# Designing a nanobody against the copper chaperone PCu(A)C

The target, PCu(A)C from Gemmatimonas: MSACATAEPPPSGRIVTSAWARPADSGATGGAYLTILNADSVAVELVSASSPVAVATEVHETMEHDGMSHMMPRTTVPIAPRDSMVMKPGGLHLMLMQLTRALVVNDTIPMTLRFSRGDSVMVRIPVVSP

The starting nanobody, numbered sequentially along its chain: QVQLVESGGGVVQAGGSLRLSCAASGSSFSILMMAWYRQAPGNVRRLVAAIIPSTGITNYEDSVRGRFTISRDNAENTVSLQMNSLKPEDTAIYYCNVDAFPGFNSPPYRSWGQGTQVTVSS

Modelled complex:
């Protein structure tokens, strides 16, 4: 008998981990990264992100085209049931367009992530030295 | 890598118009944001207008809203600022600014033009 199994239901919804952001000047484009676990048995999509520290927040993907790397916006990003979406340099980025203030090491950035099933997750993303 | 050249500045009477243009050149980059900043004597450089190419979203300083229009041409490497109903308070050096992405694992970086003087006489 497992007493720990009877104390808590299994995780559900969207769970954010491994969040970090780069320092950046006011008015510039910032970058943030995180992992999103879809702990549910149904697929979802990340459909938008926002933060008060930027005029707009977009998900971009580093892509190769004609032997050159490009950063292309993604309108939505699917997350399979019970699977994770990993954002990291060289892959998916949260781009903070036109920062309203500088991002300095040891600050945190409030970020809201919105999903296709209508739920959202608020996280605070630490700004760290690379 | 990104090089920016501004043009279109000059001297104009109050109430007049000017159109600034900025051409971005160089190799191996994607442009994430284009903007105009200005710096009056004795002041810090301040945002005037910005445009996000991926969405077309624009943002303006309150004092220029309705008078200035930022736009990007079909080539995506030129940004313009149409300045109407100019006031003496608009006198400043205007700087083109972009955030460029060089590819690979490198972060975006900011690039600035040399500046173009706009002088509005009363």
């Amino acid at each position: 008998m497992s007493a720990c199994a009877t104390a808590e239901p299994p995780p559900s919804g969207r769970i954010v981990t491994s969040a970090w952001a780069r320092p950046a000047d006011s008015g510039a484009t910032g970058g943030a990264y995180l992992t999103i676990l879809n702990a549910d048995s149904v697929a979802v999509e990340l459909v938008s992100a926002s933060s008060p520290v930027a005029v707009a927040t977009e998900v971009h993907e580093t892509m190769e085209h004609d032997g050159m790397s490009h950063m292309m916006p993604r309108t939505t990003v699917p997350i399979a049931p019970r699977d994770s979406m990993v954002m990291k340099p060289g892959g998916l980025h949260l781009m903070l367009m036109q920062l309203t203030r500088a991002l300095v090491v040891n600050d945190t950035i409030p970020m809201t992530l919105r999903f296709s099933r209508g739920d959202s997750v608020m996280v605070r993303i630490p700004v760290v030295s690379p | 890598q990104v090089q920016l050249v501004e043009s279109g500045g000059g001297v104009v009477q109050a109430g007049g118009s000017l159109r600034l243009s900025c051409a971005a050149s160089g190799s191996s980059f994607s442009i994430l944001m284009m903007a105009w900043y200005r710096q009056a004597p004795g002041n810090v450089r301040r945002l005037v207008a910005a445009i996000i190419p991926s969405t077309g979203i624009t943002n303006y300083e309150d004092s220029v809203r309705g008078r200035f229009t930022i736009s990007r041409d079909n080539a995506e490497n030129t940004v313009s600022l149409q300045m109407n109903s100019l006031k003496p308070e608009d006198t400043a050096i205007y700087y083109c600014n972009v955030d460029a992405f060089p590819g690979f694992n490198s972060p975006p970086y900011r690039s600035w033009g040399q500046g173009t003087q706009v002088t509005v006489s009363s």

All structures and binding effects described here are computed, and none has been measured.

## Round 1

What does L32Y/R110M do to the starting design, our first template?

Computed binding goes down sharply. In the template, L32 in CDR1 rests against target M71, while R110 in CDR3 lies against target A28 and hydrogen-bonds to the target's S26 backbone. Methionine cannot replace that bond, and tyrosine needs more room, but the variant has no reliable placement to test either explanation.

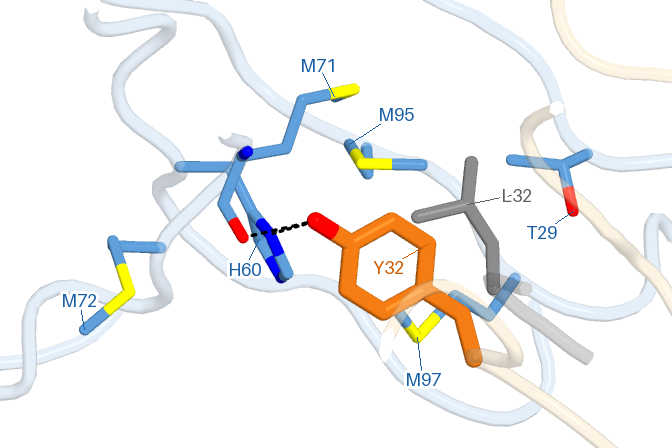
L32Y near target T29, H60, M71, M95 and M97, with the old side chain gray, the new one orange and target residues blue. Throughout, dashed lines are the polar contacts of just the one model drawn; a bond that most other predictions lack is treated as absent in the text.

## Round 2

How does M33N/N105M, spanning CDR1 and CDR3, fare?

It is predicted to bind better and becomes the template. N33 keeps methionine's contact with target Q98 and adds a hydrogen bond, a natural pairing of amides. M105 trades a hydrogen bond to the target's G90 backbone for nonpolar contact with target P89. Binder I52 also reaches target Q98, while binder L32 leaves target M71. Either change could supply the gain.

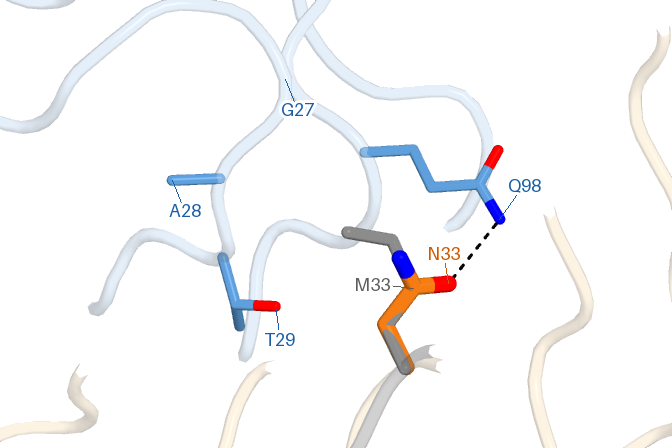
M33N beside target G27, A28, T29 and Q98.

## Round 3

What follows from G103L/F104L, which puts neighbouring leucines in CDR3?

The modelled interaction gets weaker. G103 has no consistent contact, and F104 only grazes target T62, S69 and G90. Both leucines settle against target S69, with L103 also meeting target M68. Added contact does not pay here, perhaps because the loop needs glycine's flexibility.

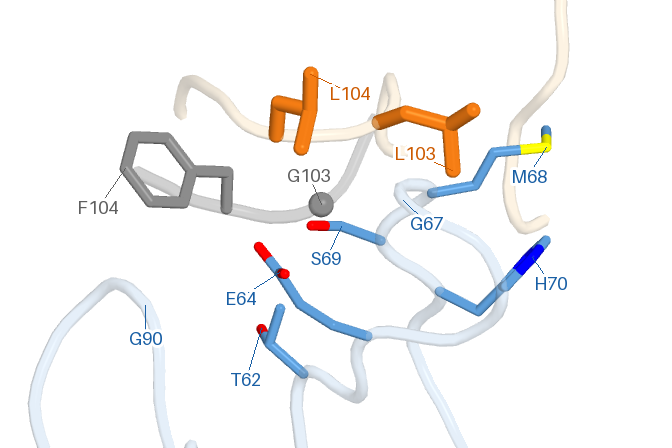
G103L/F104L near target T62, M68, S69 and G90.

## Round 4

What is the effect of S28G/D99L?

The pair is predicted to be very harmful, leaving no dependable pose. S28 in CDR1 only brushes target M68, but D99 in CDR3 sits against target A28 and T29, hydrogen-bonding to both the side chain and backbone of T29. Leucine cannot make those bonds, so D99L is the likelier cause.

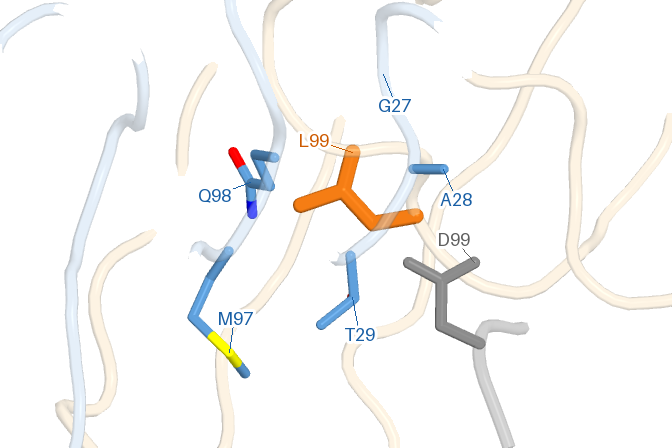
D99L, laid onto the earlier design's pose, near target A28, T29 and Q98.

## Round 5

Where does L32F/P102E take the template?

Computed binding goes down. L32, now against target T29, gives way to a ring touching target H60, M71, M95 and M97. In CDR3, P102 skims target S69, whereas E102 finds no lasting partner. Binder R110 gains a salt bridge to target D25, but binder N33 and S54 lose packing against target Q98 and P73, respectively. The larger ring may fill its site at its neighbours' expense.

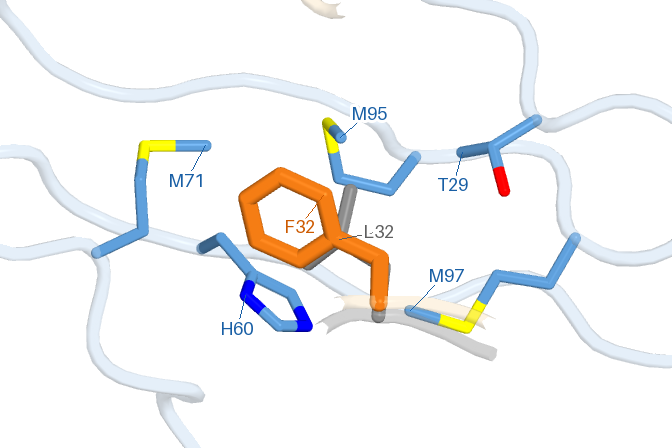
L32F among target T29, H60, M71, M95 and M97.

## Round 6

How does T55S/F104N, in CDR2 and CDR3, compare?

The modelled interaction gets much stronger, and this becomes the template. T55 hardly reaches target E58, but S55 hydrogen-bonds to it, pairing a hydroxyl with a carboxylate. N104 keeps phenylalanine's faint contacts with target T62, S69 and G90, and may suit this polar edge better. Binder L32 also returns to target M71. The two changes' contributions cannot be separated.

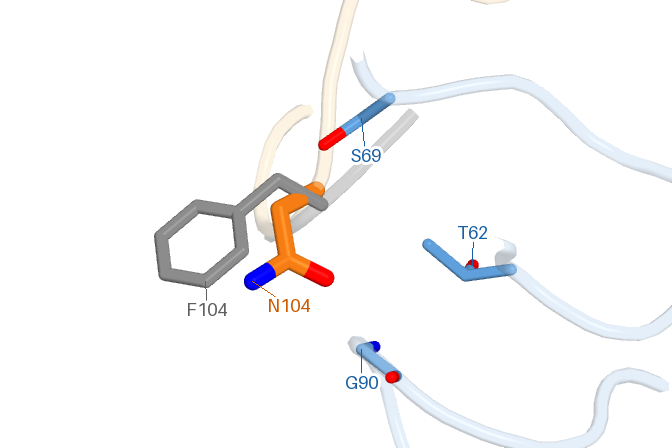
F104N near target T62, S69 and G90.

## Round 7

What happens with S30T/I57Q/P102G, a change in each CDR?

The combination is predicted to be helpful and becomes the template. T30 preserves serine's hydrogen bond to the target's M71 backbone and adds packing against that residue, plausibly through its extra methyl group. Like isoleucine, Q57 only skims target V55, A56 and Q98. Neither P102 nor G102 holds a contact, but neighbouring F101 now reaches target S69, possibly because the loop is freer.

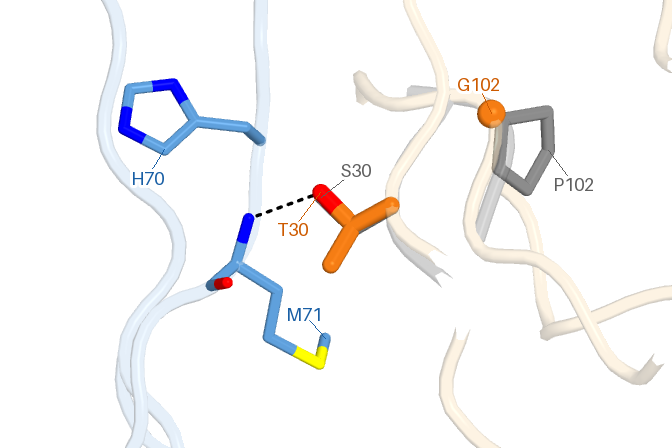
S30T/P102G with target H70 and M71.

## Round 8

What comes of the conservative pair I51V/R110K?

It is predicted to bind worse. In CDR2, V51 brushes target Q98 just as isoleucine does, and K110 lies against target A28 as arginine does. The contacts do not explain the loss.

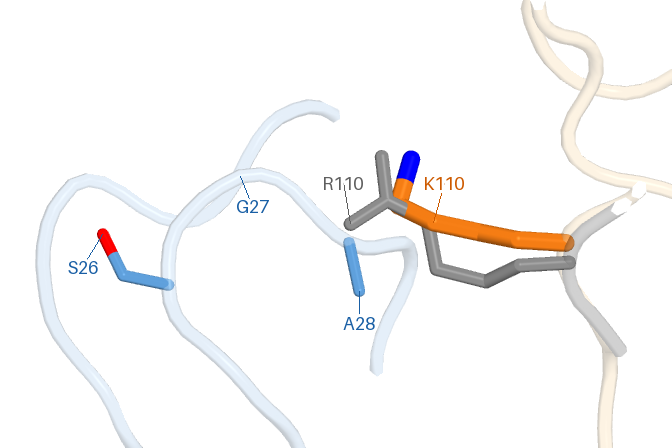
R110K beside target S26, G27 and A28.

## Round 9

And if the CDR3 pair F101Q/R110K is tried?

Computed binding goes down steeply. F101 spreads across target T62, S69, H70 and M71, while Q101 retains only M71. K110 keeps target A28 and adds a hydrogen bond to the target's G27 backbone. Since R110K also appears in the milder loss of round 8, losing the broad aromatic surface probably matters.

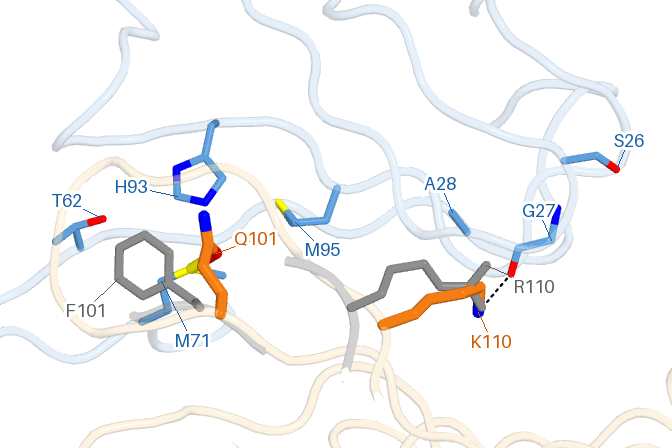
F101Q/R110K near target G27, A28, T62 and M71.

## Round 10

How does the template respond to N33L/I52V?

The modelled interaction gets far weaker. L33 still touches target Q98 but cannot form asparagine's hydrogen bond. In CDR2, the shorter V52 keeps target M97 and loses the Q98 contact that isoleucine makes. Both changes loosen the hold on the same glutamine, which suggests that it is an anchor.

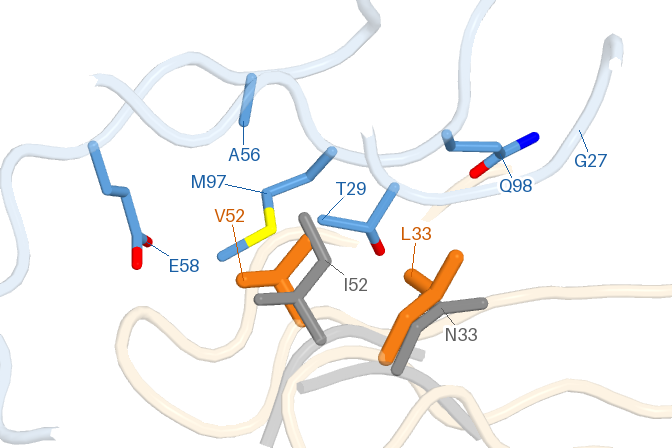
N33L/I52V around target M97 and Q98.

## Round 11

What does F101Q/M105N do in CDR3?

It is predicted to be harmful. Q101 again keeps only target M71 from the patch that phenylalanine covers. Position 105, restored to asparagine, shifts from target P89 to G90. Both changes remove nonpolar surface, a plausible cost, though neither is tested alone.

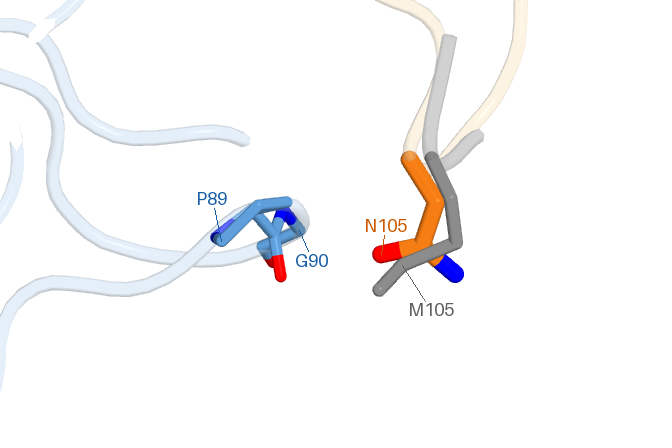
M105N beside target P89 and G90.

## Round 12

What results from L32H/Q57I, in CDR1 and CDR2?

The variant is predicted to bind much worse, and its pose shifts. L32 contacts target M71, but H32 only grazes target T17. I57 leaves glutamine's place near target V55, A56 and Q98 for target W20, V128 and P130. Binder T30 loses its hold on target M71, and binder F101 loses target S69. Earlier templates accommodate I57, so the more polar histidine is the stronger suspect.

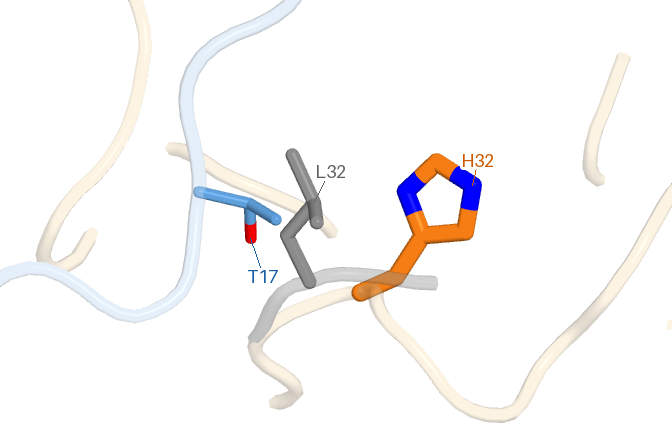
L32H near target T17, with the old binder laid onto the new pose.

## Round 13

How does T30I/N104P turn out?

Computed binding goes down. I30 touches target H70 and M71 but lacks the hydroxyl for threonine's hydrogen bond. P104 gives up a hydrogen bond from the binder's backbone to target S69, instead lying against target T62 and S69 and bonding backbone to backbone with target G90. Binder P108 gains target T29, while binder F101 loses target H70. The new contacts apparently fail to repay the lost ones.

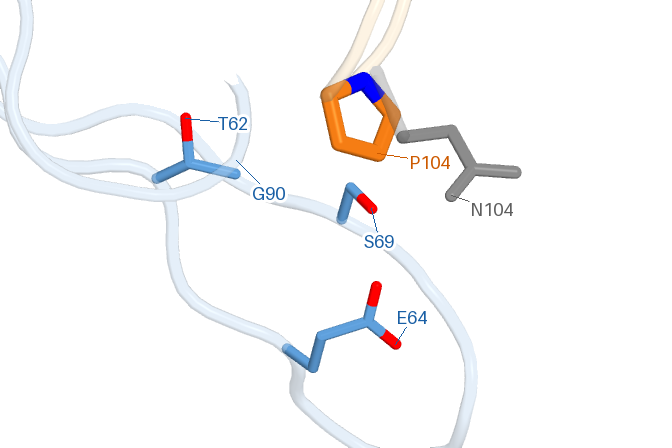
N104P near target T62, E64, S69 and G90.

## Round 14

What is the outcome of L32I/Q57R/R110E?

The set is predicted to be severely harmful, and no trustworthy pose emerges. I32 alters the branching of the side chain against target M71, R57 adds charge near target V55, A56 and Q98, and E110 reverses the charge beside target A28. Repulsion between E110 and target D25 is conceivable, but the cause remains unresolved.

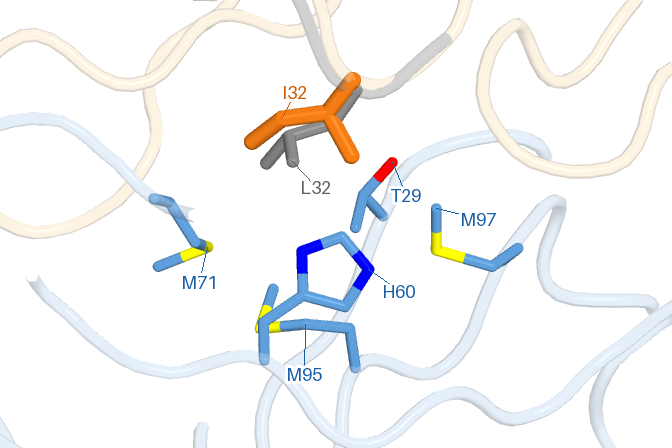
L32I, laid onto the earlier design's pose, near target H60, M71, M95 and M97.

## Round 15

Where does T30G/I51M/N59E leave the design?

Computed binding goes down a long way, with the binder's position uncertain. G30 removes the side chain that bonds to and rests against target M71. In CDR2, M51 replaces a marginal contact with target Q98, and E59 replaces an asparagine hydrogen-bonded to it. Disturbing both sites together may account for the drop.

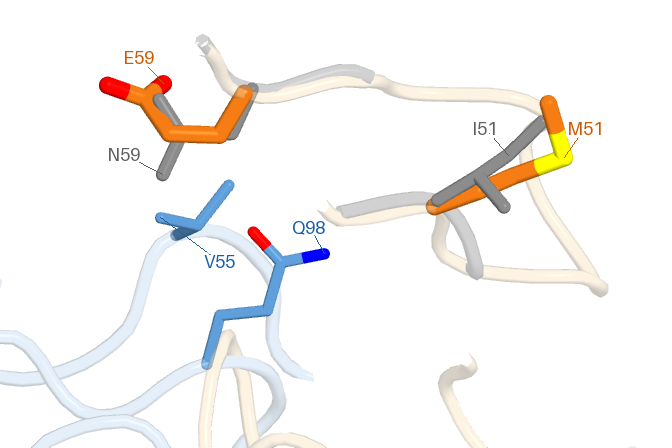
I51M/N59E, laid onto the earlier design's pose, near target V55 and Q98.

## Round 16

How does D99T/P108K, within CDR3, perform?

It is predicted to bind far worse and cannot be placed with confidence. Threonine is shorter than D99 and uncharged, so it may miss the hydrogen bonds to target T29. Lysine brings charge where the rigid P108 meets nonpolar target M95. Either could be responsible, though the result echoes the loss of D99 in round 4.

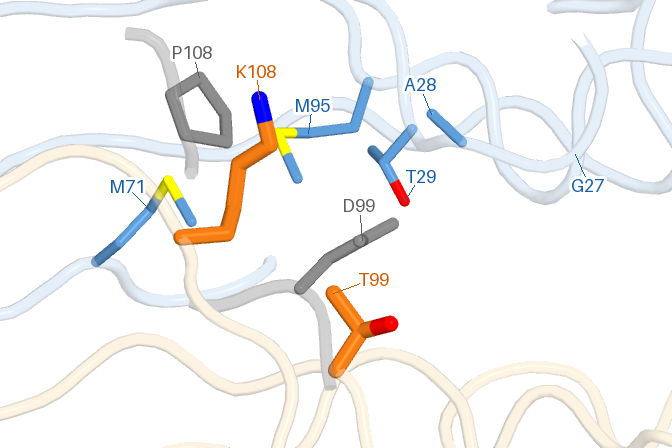
D99T/P108K near target A28, T29, M71 and M95.

## Round 17

What does T30V/F101H do?

The modelled interaction gets much weaker. Valine matches threonine's shape and still touches target M71, but loses the hydrogen bond. H101 keeps target M71 while dropping T62, S69 and H70, so an aromatic ring alone seems insufficient. Binder L32 gains target M95 and M97 without rescuing the design.

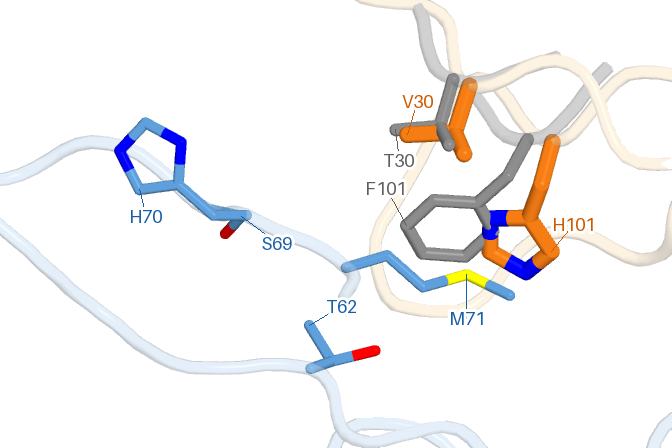
F101H/T30V near target T62, S69, H70 and M71.

## Round 18

What is the effect of T30S/M105N, which restores starting residues?

Computed binding goes down. S30 keeps both the hydrogen bond and the packing at target M71. N105 loses target P89 and finds no stable substitute, while binder P108 gains target T29. The contacts point toward M105N, consistent with rounds 2 and 11, although threonine's methyl group may also count.

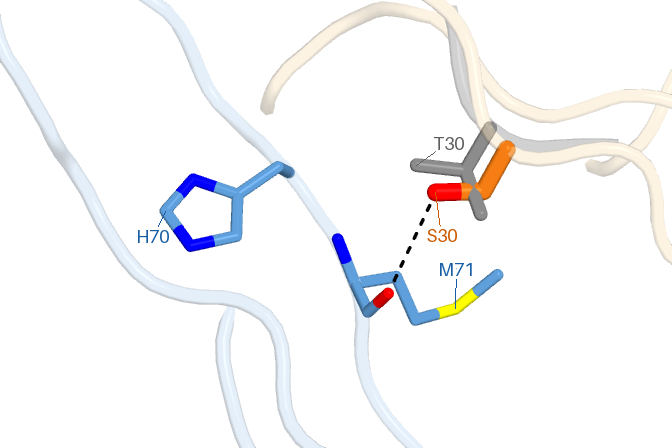
T30S beside target H70 and M71.

## The best design and what the target favors

The round 7 template is the best overall. It carries S30T/M33N/T55S/I57Q/P102G/F104N/N105M, has a confidently modelled interface and is predicted to bind far better than the start.

Its sequence: QVQLVESGGGVVQAGGSLRLSCAASGSSFTILNMAWYRQAPGNVRRLVAAIIPSSGQTNYEDSVRGRFTISRDNAENTVSLQMNSLKPEDTAIYYCNVDAFGGNMSPPYRSWGQGTQVTVSS

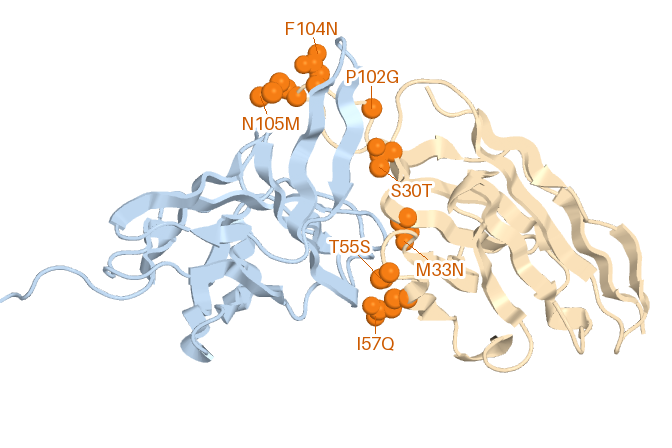
The final complex, with the target pale blue, the binder pale orange and side chains that differ from the start as orange spheres.

Because every round combines changes, preferences at single positions are inferences. The predictions favor a binder that sets hydrogen bonds beside well-fitted nonpolar contacts. Around target M71, that means a small hydroxyl side chain at binder position 30, preferably threonine, with leucine at 32 and phenylalanine at 101, the latter also covering target T62, S69 and H70. Target Q98 suits the binder's amides N33 and N59, supported by I52, and target T29 suits the carboxylate of binder D99.

Around these anchors, the predictions favor serines at binder positions 54 and 55 near target E58, with S54 making the hydrogen bond in the final model. In CDR3 they favor N104 by target S69, M105 against target P89 and R110 against target A28. Binder P107 and P108 rest on target R22 and M95.

The predictions argue against removing the hydrogen-bonding groups at binder positions 30, 33 and 99, making 101 more polar, or replacing L32 or R110, even with similar residues. Extra bulk at 32 or 103 adds contacts, yet the designs carrying it are predicted to bind worse.